Q: The target is a glutaredoxin family protein from a Spirochaetales bacterium: MSIYEKIPFMQEAGNSTGHEVTVYALSTCGFCKRAIAYLKEKNVAFRYVYVDTLPQDVRQELKTTLRDTFQRSLLYPYLVVDGNQVVTGFVKEKWDELIGITPSGT

The starting nanobody, numbered sequentially, is: EVQLVESGGGLVQPGGSLRLSCAASGRTSSLYYMGWFRQAPGQEREFVALIYLFYDLTDYSDSAKGRFTISRDNAKNTVYLQMNSLKPEDTGVYFCAAMEEDEDEFNYWGQGTQVTVSS

Structure prediction before any mutation:
């Protein structure tokens, strides 16, 4: 069983962007909450989890797997698109581009 | 390691202003969040303000919005909290905190600086 199958992702309904969107977040992080709220406001289908709420062993295995898989330090929020593209931090323009959201007022 | 040293606390009248400083030293290149928390006697420590260092993005608690401003001087590795329109409810010990990459909680804390808002 992969570590990802152990994660109790919150599933958010929305319009499909043609991409699989996963957000790793911290419950104590206002930027993470704003990122999640932004995706909900844009009606994006995505899943997310608050990593800091996971049991310690699950949390550590997830963190190790993410670092090993993507060769990137964990900076939250940690956006993974299609299982292979990562953006760290809530940089709205980068999130829009990678997820396929049409920016308002470009 | 990283060390955080706060300054700028003190006694101020309601409606007054204070500016807190937090100087970070040591291996600061791995820090990506810095922020301010506060704790009144008998209360849990509460979030006040946060800055994401890579993009200068800021976040505030509801009680701080519109009155407090977090900013930084990257050349000095210093983060500031400008506190305006202070109220007695803002009284407490203000802690600077920082989060290092790969961490899932704030792993560096300053000693705290006392802010007292009283007539």
């Amino acid at each position: 069983m992969s570590i990802y199958e152990k994660i109790p992702f919150m599933q958010e309904a929305g319009n499909s962007t043609g991409h699989e969107v996963t957000v790793y977040a911290l419950s104590t992080c206002g930027f993470c909450k704003r990122a999640i709220a932004y995706l909900k406001e844009k009606n994006v289908a995505f899943r997310y989890v608050y990593v800091d709420t996971l049991p310690q062993d699950v949390r550590q295995e997830l963190k190790t797997t993410l670092r090993d898989t993507f060769q990137r330090s964990l900076l939250y929020p940690y956006l993974v698109v299609d299982g292979n593209q990562v953006v760290t931090g809530f940089v709205k323009e980068k999130w829009d581009e990678l997820i396929g959201i049409t920016p308002s007022g470009t | 390691e990283v060390q955080l040293v706060e300054s700028g606390g003190g006694l101020v009248q309601p409606g007054g202003s204070l500016r807190l400083s937090c100087a970070a030293s040591g291996r600061t290149s791995s820090l990506y969040y810095m922020g301010w928390f506060r704790q009144a006697p008998g209360q849990e420590r509460e979030f006040v303000a946060l800055i994401y260092l890579f993009y200068d993005l800021t976040d505030y608690s509801d009680s701080a919005k519109g009155r407090f401003t977090i900013s930084r001087d990257n050349a000095k590795n210093t983060v500031y909290l400008q506190m305006n329109s202070l109220k007695p409810e803002d009284t407490g010990v203000y802690f600077c905190a920082a989060m290092e990459e790969d961490e899932d909680e704030f792993n560096y804390w300053g000693q705290g600086t006392q802010v007292t808002v009283s007539s």

All structures and binding outcomes here are predictions from modeled interfaces, not measurements.

What does L57Q+N107G do?

A: It ranks higher and becomes the working design. In CDR2, Q57 keeps leucine's contact with target F31, and its amide adds a hydrogen bond to the target backbone at F90. That may explain the gain, though the changes are not tested separately. Position 107 in CDR3 has no lasting target contact with either residue.

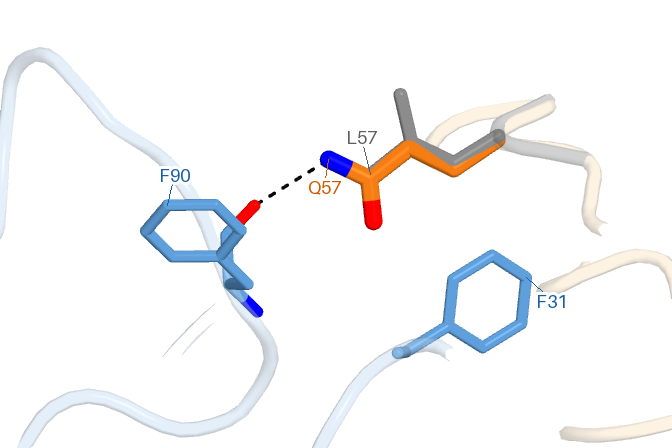
L57Q beside target F31 and F90, with the old side chain gray, the new one orange and target residues blue. These views use one predicted model apiece and draw its polar contacts as dashes; the discussion ignores those that don't recur across predictions.

Q: What about Y52Q+D59G, both in CDR2?

A: The pair is predicted to bind much more weakly, with no reliable placement on the target. Binder Y52 lies against target F31 and G89, while D59 touches G30 and F31 and forms a salt bridge with R34. Removing both ring and acid plausibly strips too much from around F31.

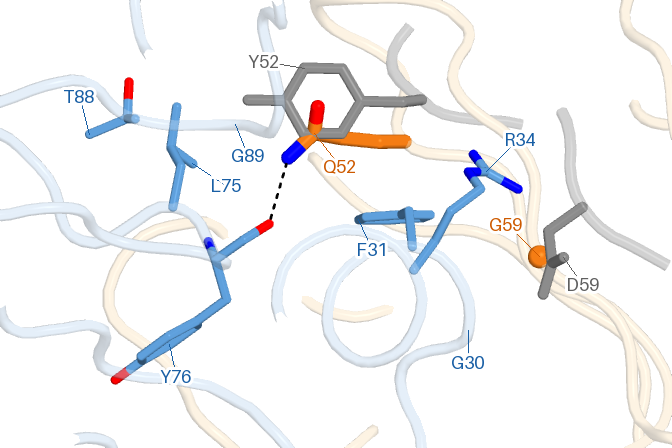
Y52Q+D59G near target G30, F31, R34 and G89.

Q: How does T58R+M99F fare?

A: It ranks far lower, and the model cannot settle on a complex. Binder T58 bonds to target R34 through its backbone, and M99 in CDR3 rests on target L26. An arginine near R34 could be repelled, or a rigid ring could fit poorly where methionine bends.

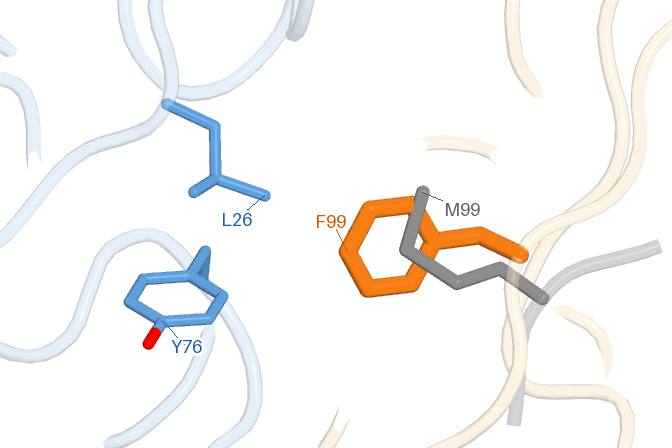
M99F with target L26 and Y76.

Q: And Y52R+Y55L?

A: The combination is computed to be strongly unfavorable. Binder R52 still reaches target F31 but loses G89, and L55 lets go of target V91. Binder Y32 also loses its hydrogen bond to the backbone of target Y76. Arginine may be a poor substitute for a flat ring here.

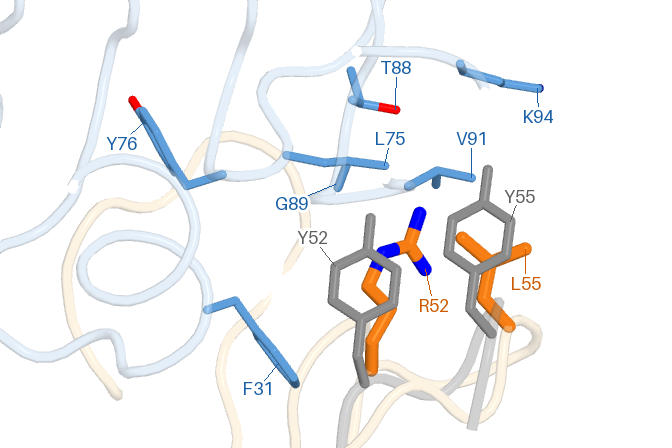
Y52R+Y55L near target F31, G89 and V91.

Q: What happens with Y32F+D59E?

A: Predicted binding is much weaker. In CDR1, F32 still touches target L75 but lacks the hydroxyl that bonds to the Y76 backbone. Binder E59 keeps the salt bridge to target R34 but leaves F31, as does binder L50. Binder Q57 trades its bond to F90 for one to R34. Both the missing hydroxyl and this rearrangement could contribute.

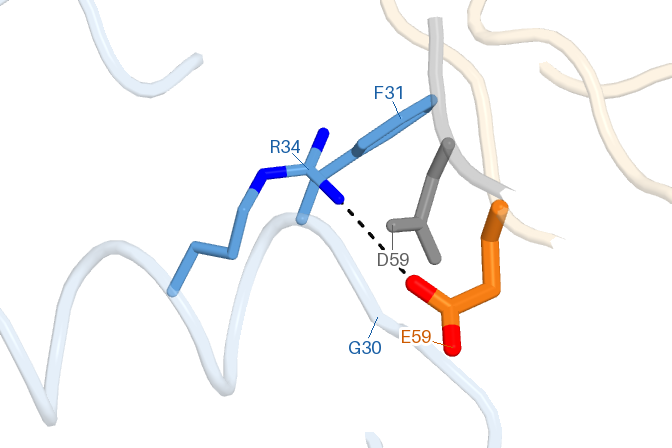
D59E beside target G30, F31 and R34.

Q: Where does Y33M+Y55L+Q57N land?

A: It is predicted to bind more tightly and is carried forward. In CDR1, M33 keeps tyrosine's packing on target C29 and F31 but gives up its bond to the Y76 backbone. Binder Y52 now bonds to the backbone at both Y76 and F90, perhaps because the slimmer methionine gives it room. Binder L55 and N57 preserve their predecessors' contacts, so leucine at 55 is tolerated in this setting.

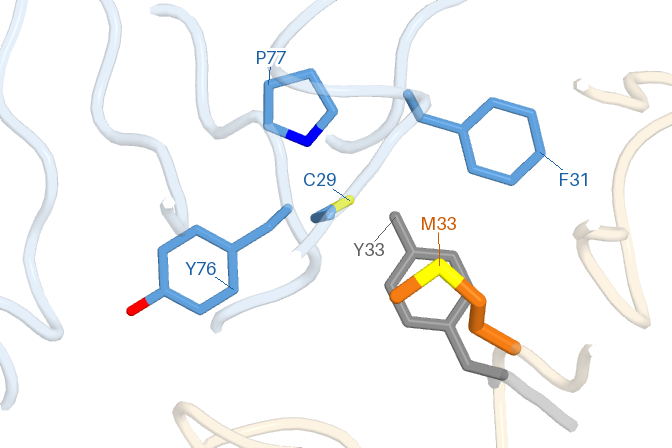
Y33M among target C29, F31, Y76 and P77.

Q: What comes of L55Y+D104Y?

A: It ranks lower than the working design. Binder Y55 keeps target V91 and adds hydrogen bonds to T88. In CDR3, Y104 packs against target L26, V51 and R59 and bonds to the R59 backbone, but aspartate's salt bridges to R59 and K63 disappear. The new contacts apparently do not repay the lost charge pairing.

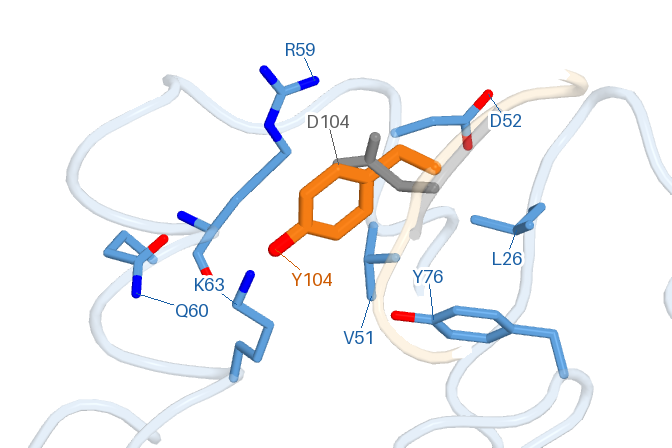
D104Y near target L26, V51, R59 and K63.

Q: And I51G+D102G?

A: This is computed to be highly unfavorable, leaving no dependable binding pose. Binder I51 only grazes target F31. D102, in CDR3, forms a salt bridge with target R67, touches S73, and bonds to K63 through its backbone and to the L74 backbone. Glycine removes the acid and could loosen either loop.

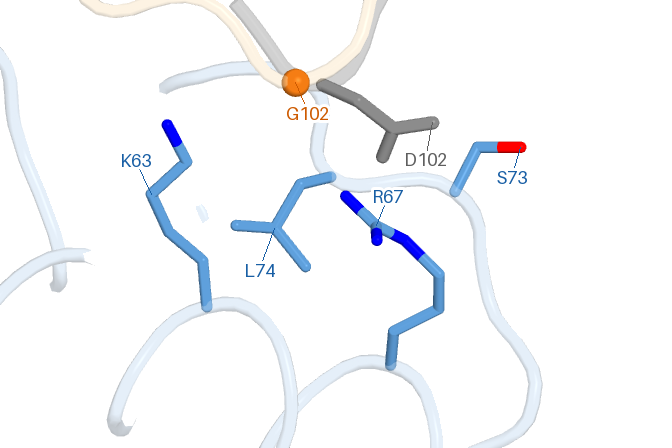
D102G with target K63, R67, S73 and L74.

Q: What does D102M+D104T give?

A: Weaker predicted binding. Binder M102 retains the backbone-mediated bonds to target K63 and L74 and packs nearby, while T104 touches target L26, D52 and R59. The salt bridges to R59, K63 and R67 are all gone, suggesting that this positive patch prefers acids to neutral packing.

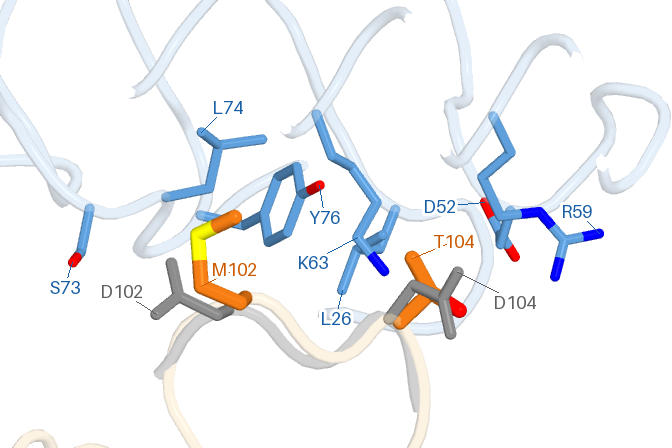
D102M+D104T near target R59, K63, S73 and L74.

Q: How about D59Q+D104E?

A: The pair ranks higher and becomes the working design. The longer binder E104 keeps the salt bridges to target R59 and K63, adds a hydrogen bond to Y76, and packs on L26, V51 and D52. Binder Q59 stays against target G30, F31 and R34 without the salt bridge. Framework F47 now meets target G30, and binder L50 reaches C29 and G30. These gains seem to outweigh the loss of binder L55's contact with V91, N57's bond to F90 and T58's bond to R34.

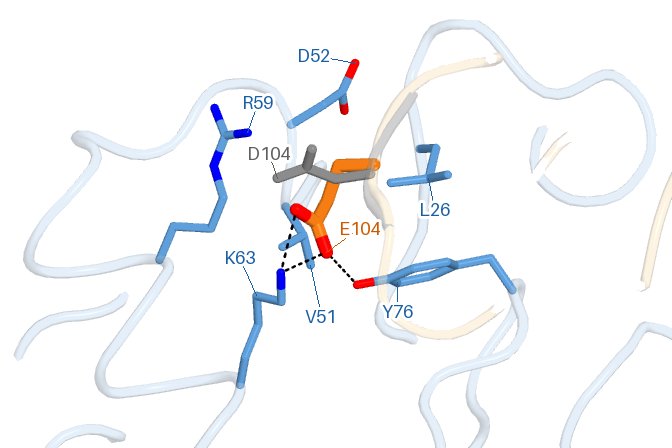
D104E among target L26, V51, D52, R59, K63 and Y76.

Q: What is the result of Y32A+T58I+D102V?

A: It ranks much lower, with no trustworthy complex to inspect. Alanine removes the ring on target L75 and the hydroxyl bonded to Y76, while valine removes the acid facing R67. Binder T58 has only a glancing contact with target F31, so the other changes are likelier causes.

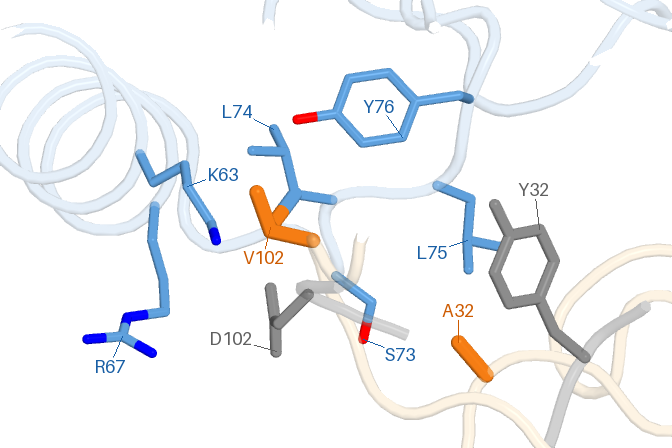
Y32A+D102V near target R67, L74, L75 and Y76.

Q: And Y52W+E105Q?

A: The design is predicted to bind more weakly. Binder W52 spreads across target F31, L75, Y76, T88 and G89 but loses tyrosine's bonds to the Y76 and F90 backbone. Binder N57 and T58 regain their bonds, while F47 and L50 leave target G30. Position 105 in CDR3 makes no persistent contact either way. The hydroxyl may matter more than a larger ring.

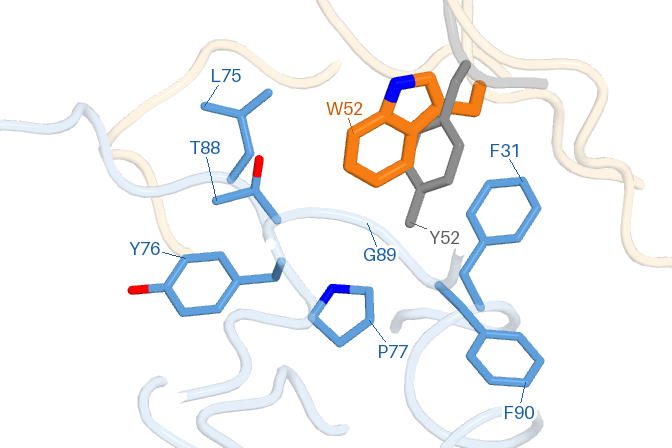
Y52W with target F31, L75, Y76, T88, G89 and F90.

Q: How does Y32I+N57G compare?

A: It falls far lower in the ranking. Binder I32 touches target L75 but cannot supply the hydrogen bond to Y76, and G57 hardly reaches F31. Binder Y52 picks up L75, but F47 and L50 lose their contacts around target C29 and G30. As with F32, hydrophobic packing alone seems insufficient, though another change again clouds the comparison.

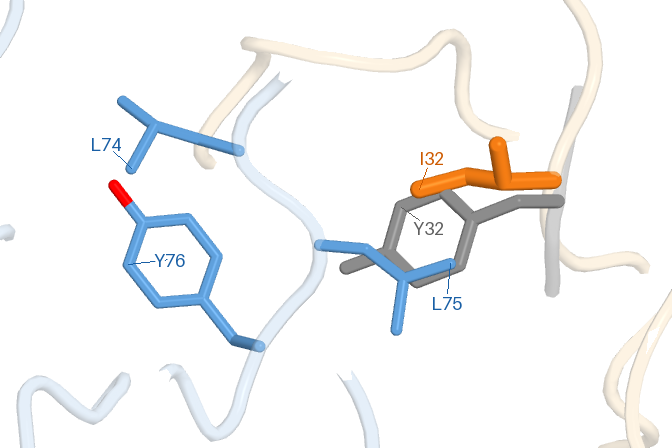
Y32I beside target L74, L75 and Y76.

Q: What follows from Y52S+D102W+E104D?

A: Much weaker predicted binding, and no convincing pose. Serine is probably too short to replace binder Y52 against target F31, and tryptophan puts neutral bulk where an acid pairs with R67. Binder position 104 keeps its charge but loses reach. Their separate effects cannot be resolved.

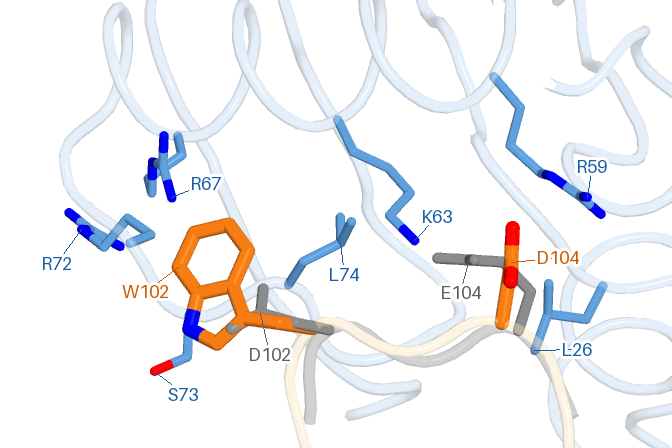
D102W+E104D near target R59, K63, R67 and L74.

Q: And M34V+N57Q+E104D?

A: The ranking is essentially unchanged, so the working design stays. Binder D104 keeps the salt bridges to target R59 and K63 but loses glutamate's packing and its bond to Y76. Binder Q57 and L55 gain target V91, F47 leaves G30, and position 34 in CDR1 stays clear of the target. Either the gains offset the losses, or charge matters more than length at 104.

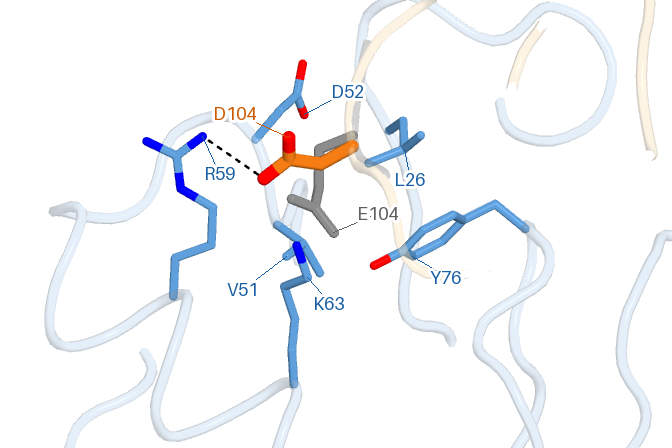
E104D with target L26, R59, K63 and Y76.

Q: What does T58F+D102Y do?

A: It is computed to be very unfavorable, and the nanobody's position becomes uncertain. Binder 58, at the fringe of target F31, gains a bulky ring, while 102 loses the charge that complements R67. The lost acid fits earlier outcomes, but position 58 may also contribute.

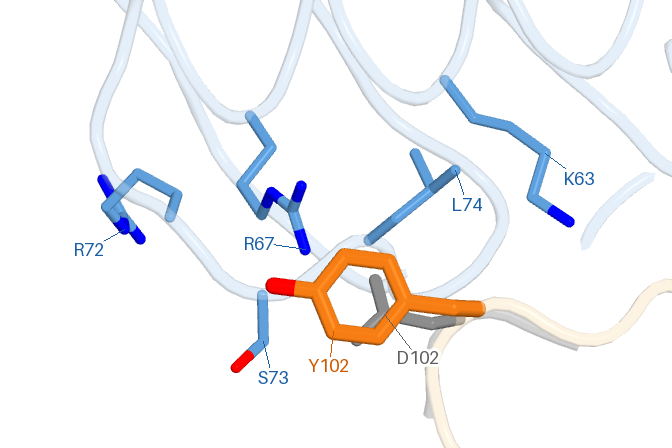
D102Y near target K63, R67, S73 and L74.

Q: How does Y32F+M33F+E101N turn out?

A: It ranks far lower and yields no credible bound structure. Binder 32 again loses its hydroxyl, and a rigid ring replaces the methionine on target C29 and F31. In CDR3, E101 bonds to target S73 and touches L75, contacts that the shorter asparagine might not reach.

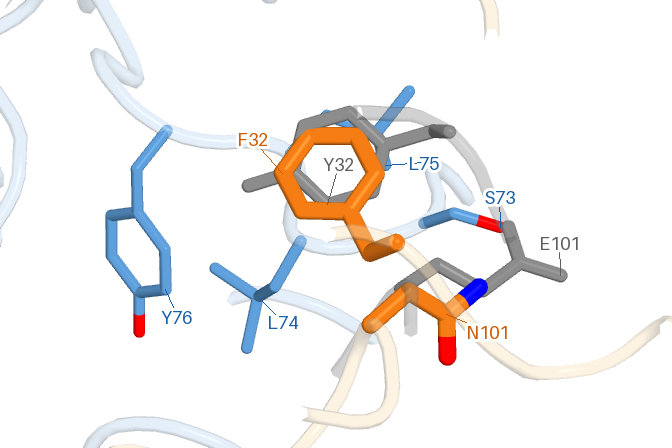
Y32F+E101N beside target S73, L74, L75 and Y76.

Q: And L50Y+D102Y?

A: The pair is predicted to bind far more weakly. In CDR2, Y50 keeps target F31 and bonds to the T28 backbone, but loses C29 and G30. Binder Y102 keeps its backbone bonds and adds a bond to the backbone of target R72, yet forfeits the R67 salt bridge. Binder L55, N57 and T58 recover earlier contacts, while M33 loses target C29, F47 loses G30, and Y52 loses its F90 bond. Crowding near C29 and the missing charge are both plausible causes.

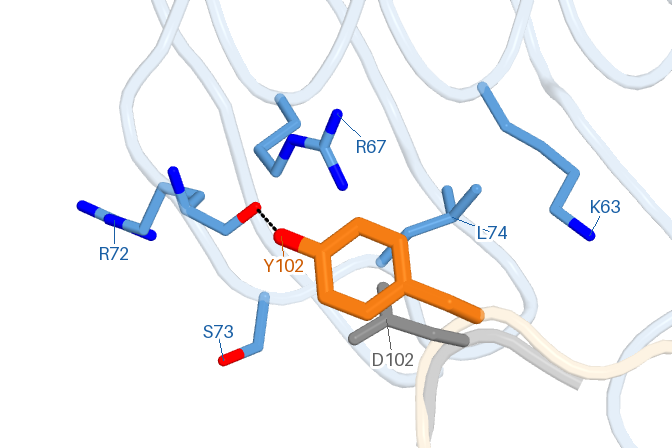
D102Y with target K63, R67, R72, S73 and L74.

Q: Which design ranks highest overall?

A: The one reached with D59Q+D104E. It carries Y33M+Y55L+L57N+D59Q+D104E+N107G, has a confidently modeled interface, and is predicted to bind much more tightly than the start.

Its sequence is: EVQLVESGGGLVQPGGSLRLSCAASGRTSSLYMMGWFRQAPGQEREFVALIYLFLDNTQYSDSAKGRFTISRDNAKNTVYLQMNSLKPEDTGVYFCAAMEEDEEEFGYWGQGTQVTVSS

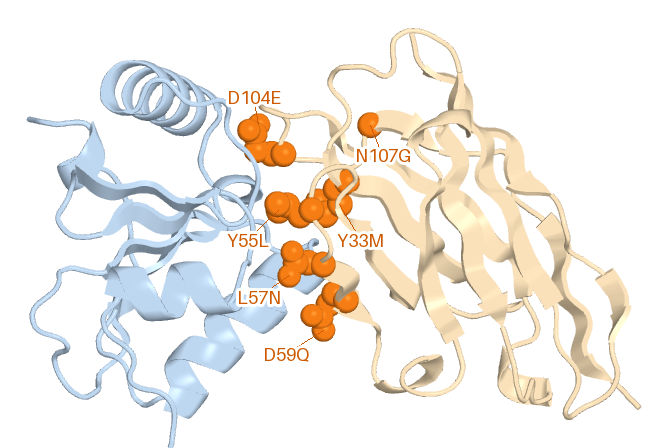
The final complex, with the target pale blue, the binder pale orange and side chains that differ from the start as orange spheres.

Q: What does this target want from a binder?

A: The predictions favor close packing around target C29, G30 and F31, supplied by binder M33, F47, L50, Y52, N57 and Q59. Flexible aliphatic side chains suit 33 and 50, either amide serves at 57, and 59 need not be charged.

They also favor tyrosines at binder 32 and 52, whose rings cover nonpolar surface while their hydroxyls bond to the target backbone at Y76 and, for Y52, F90. In CDR3, they favor acids facing the positive patch: aspartate at 102 for target R67, and glutamate or aspartate at 104 for R59 and K63. Binder M99 on target L26 and E101 on S73 and L75 complete the interface.

Changes always come in groups, so each preference is an inference. Still, every design that replaces Y32, Y52 or D102, or neutralizes 104, ranks lower. The predictions argue against trading those hydroxyls and charges for bulk, even when the larger side chain touches more of the target.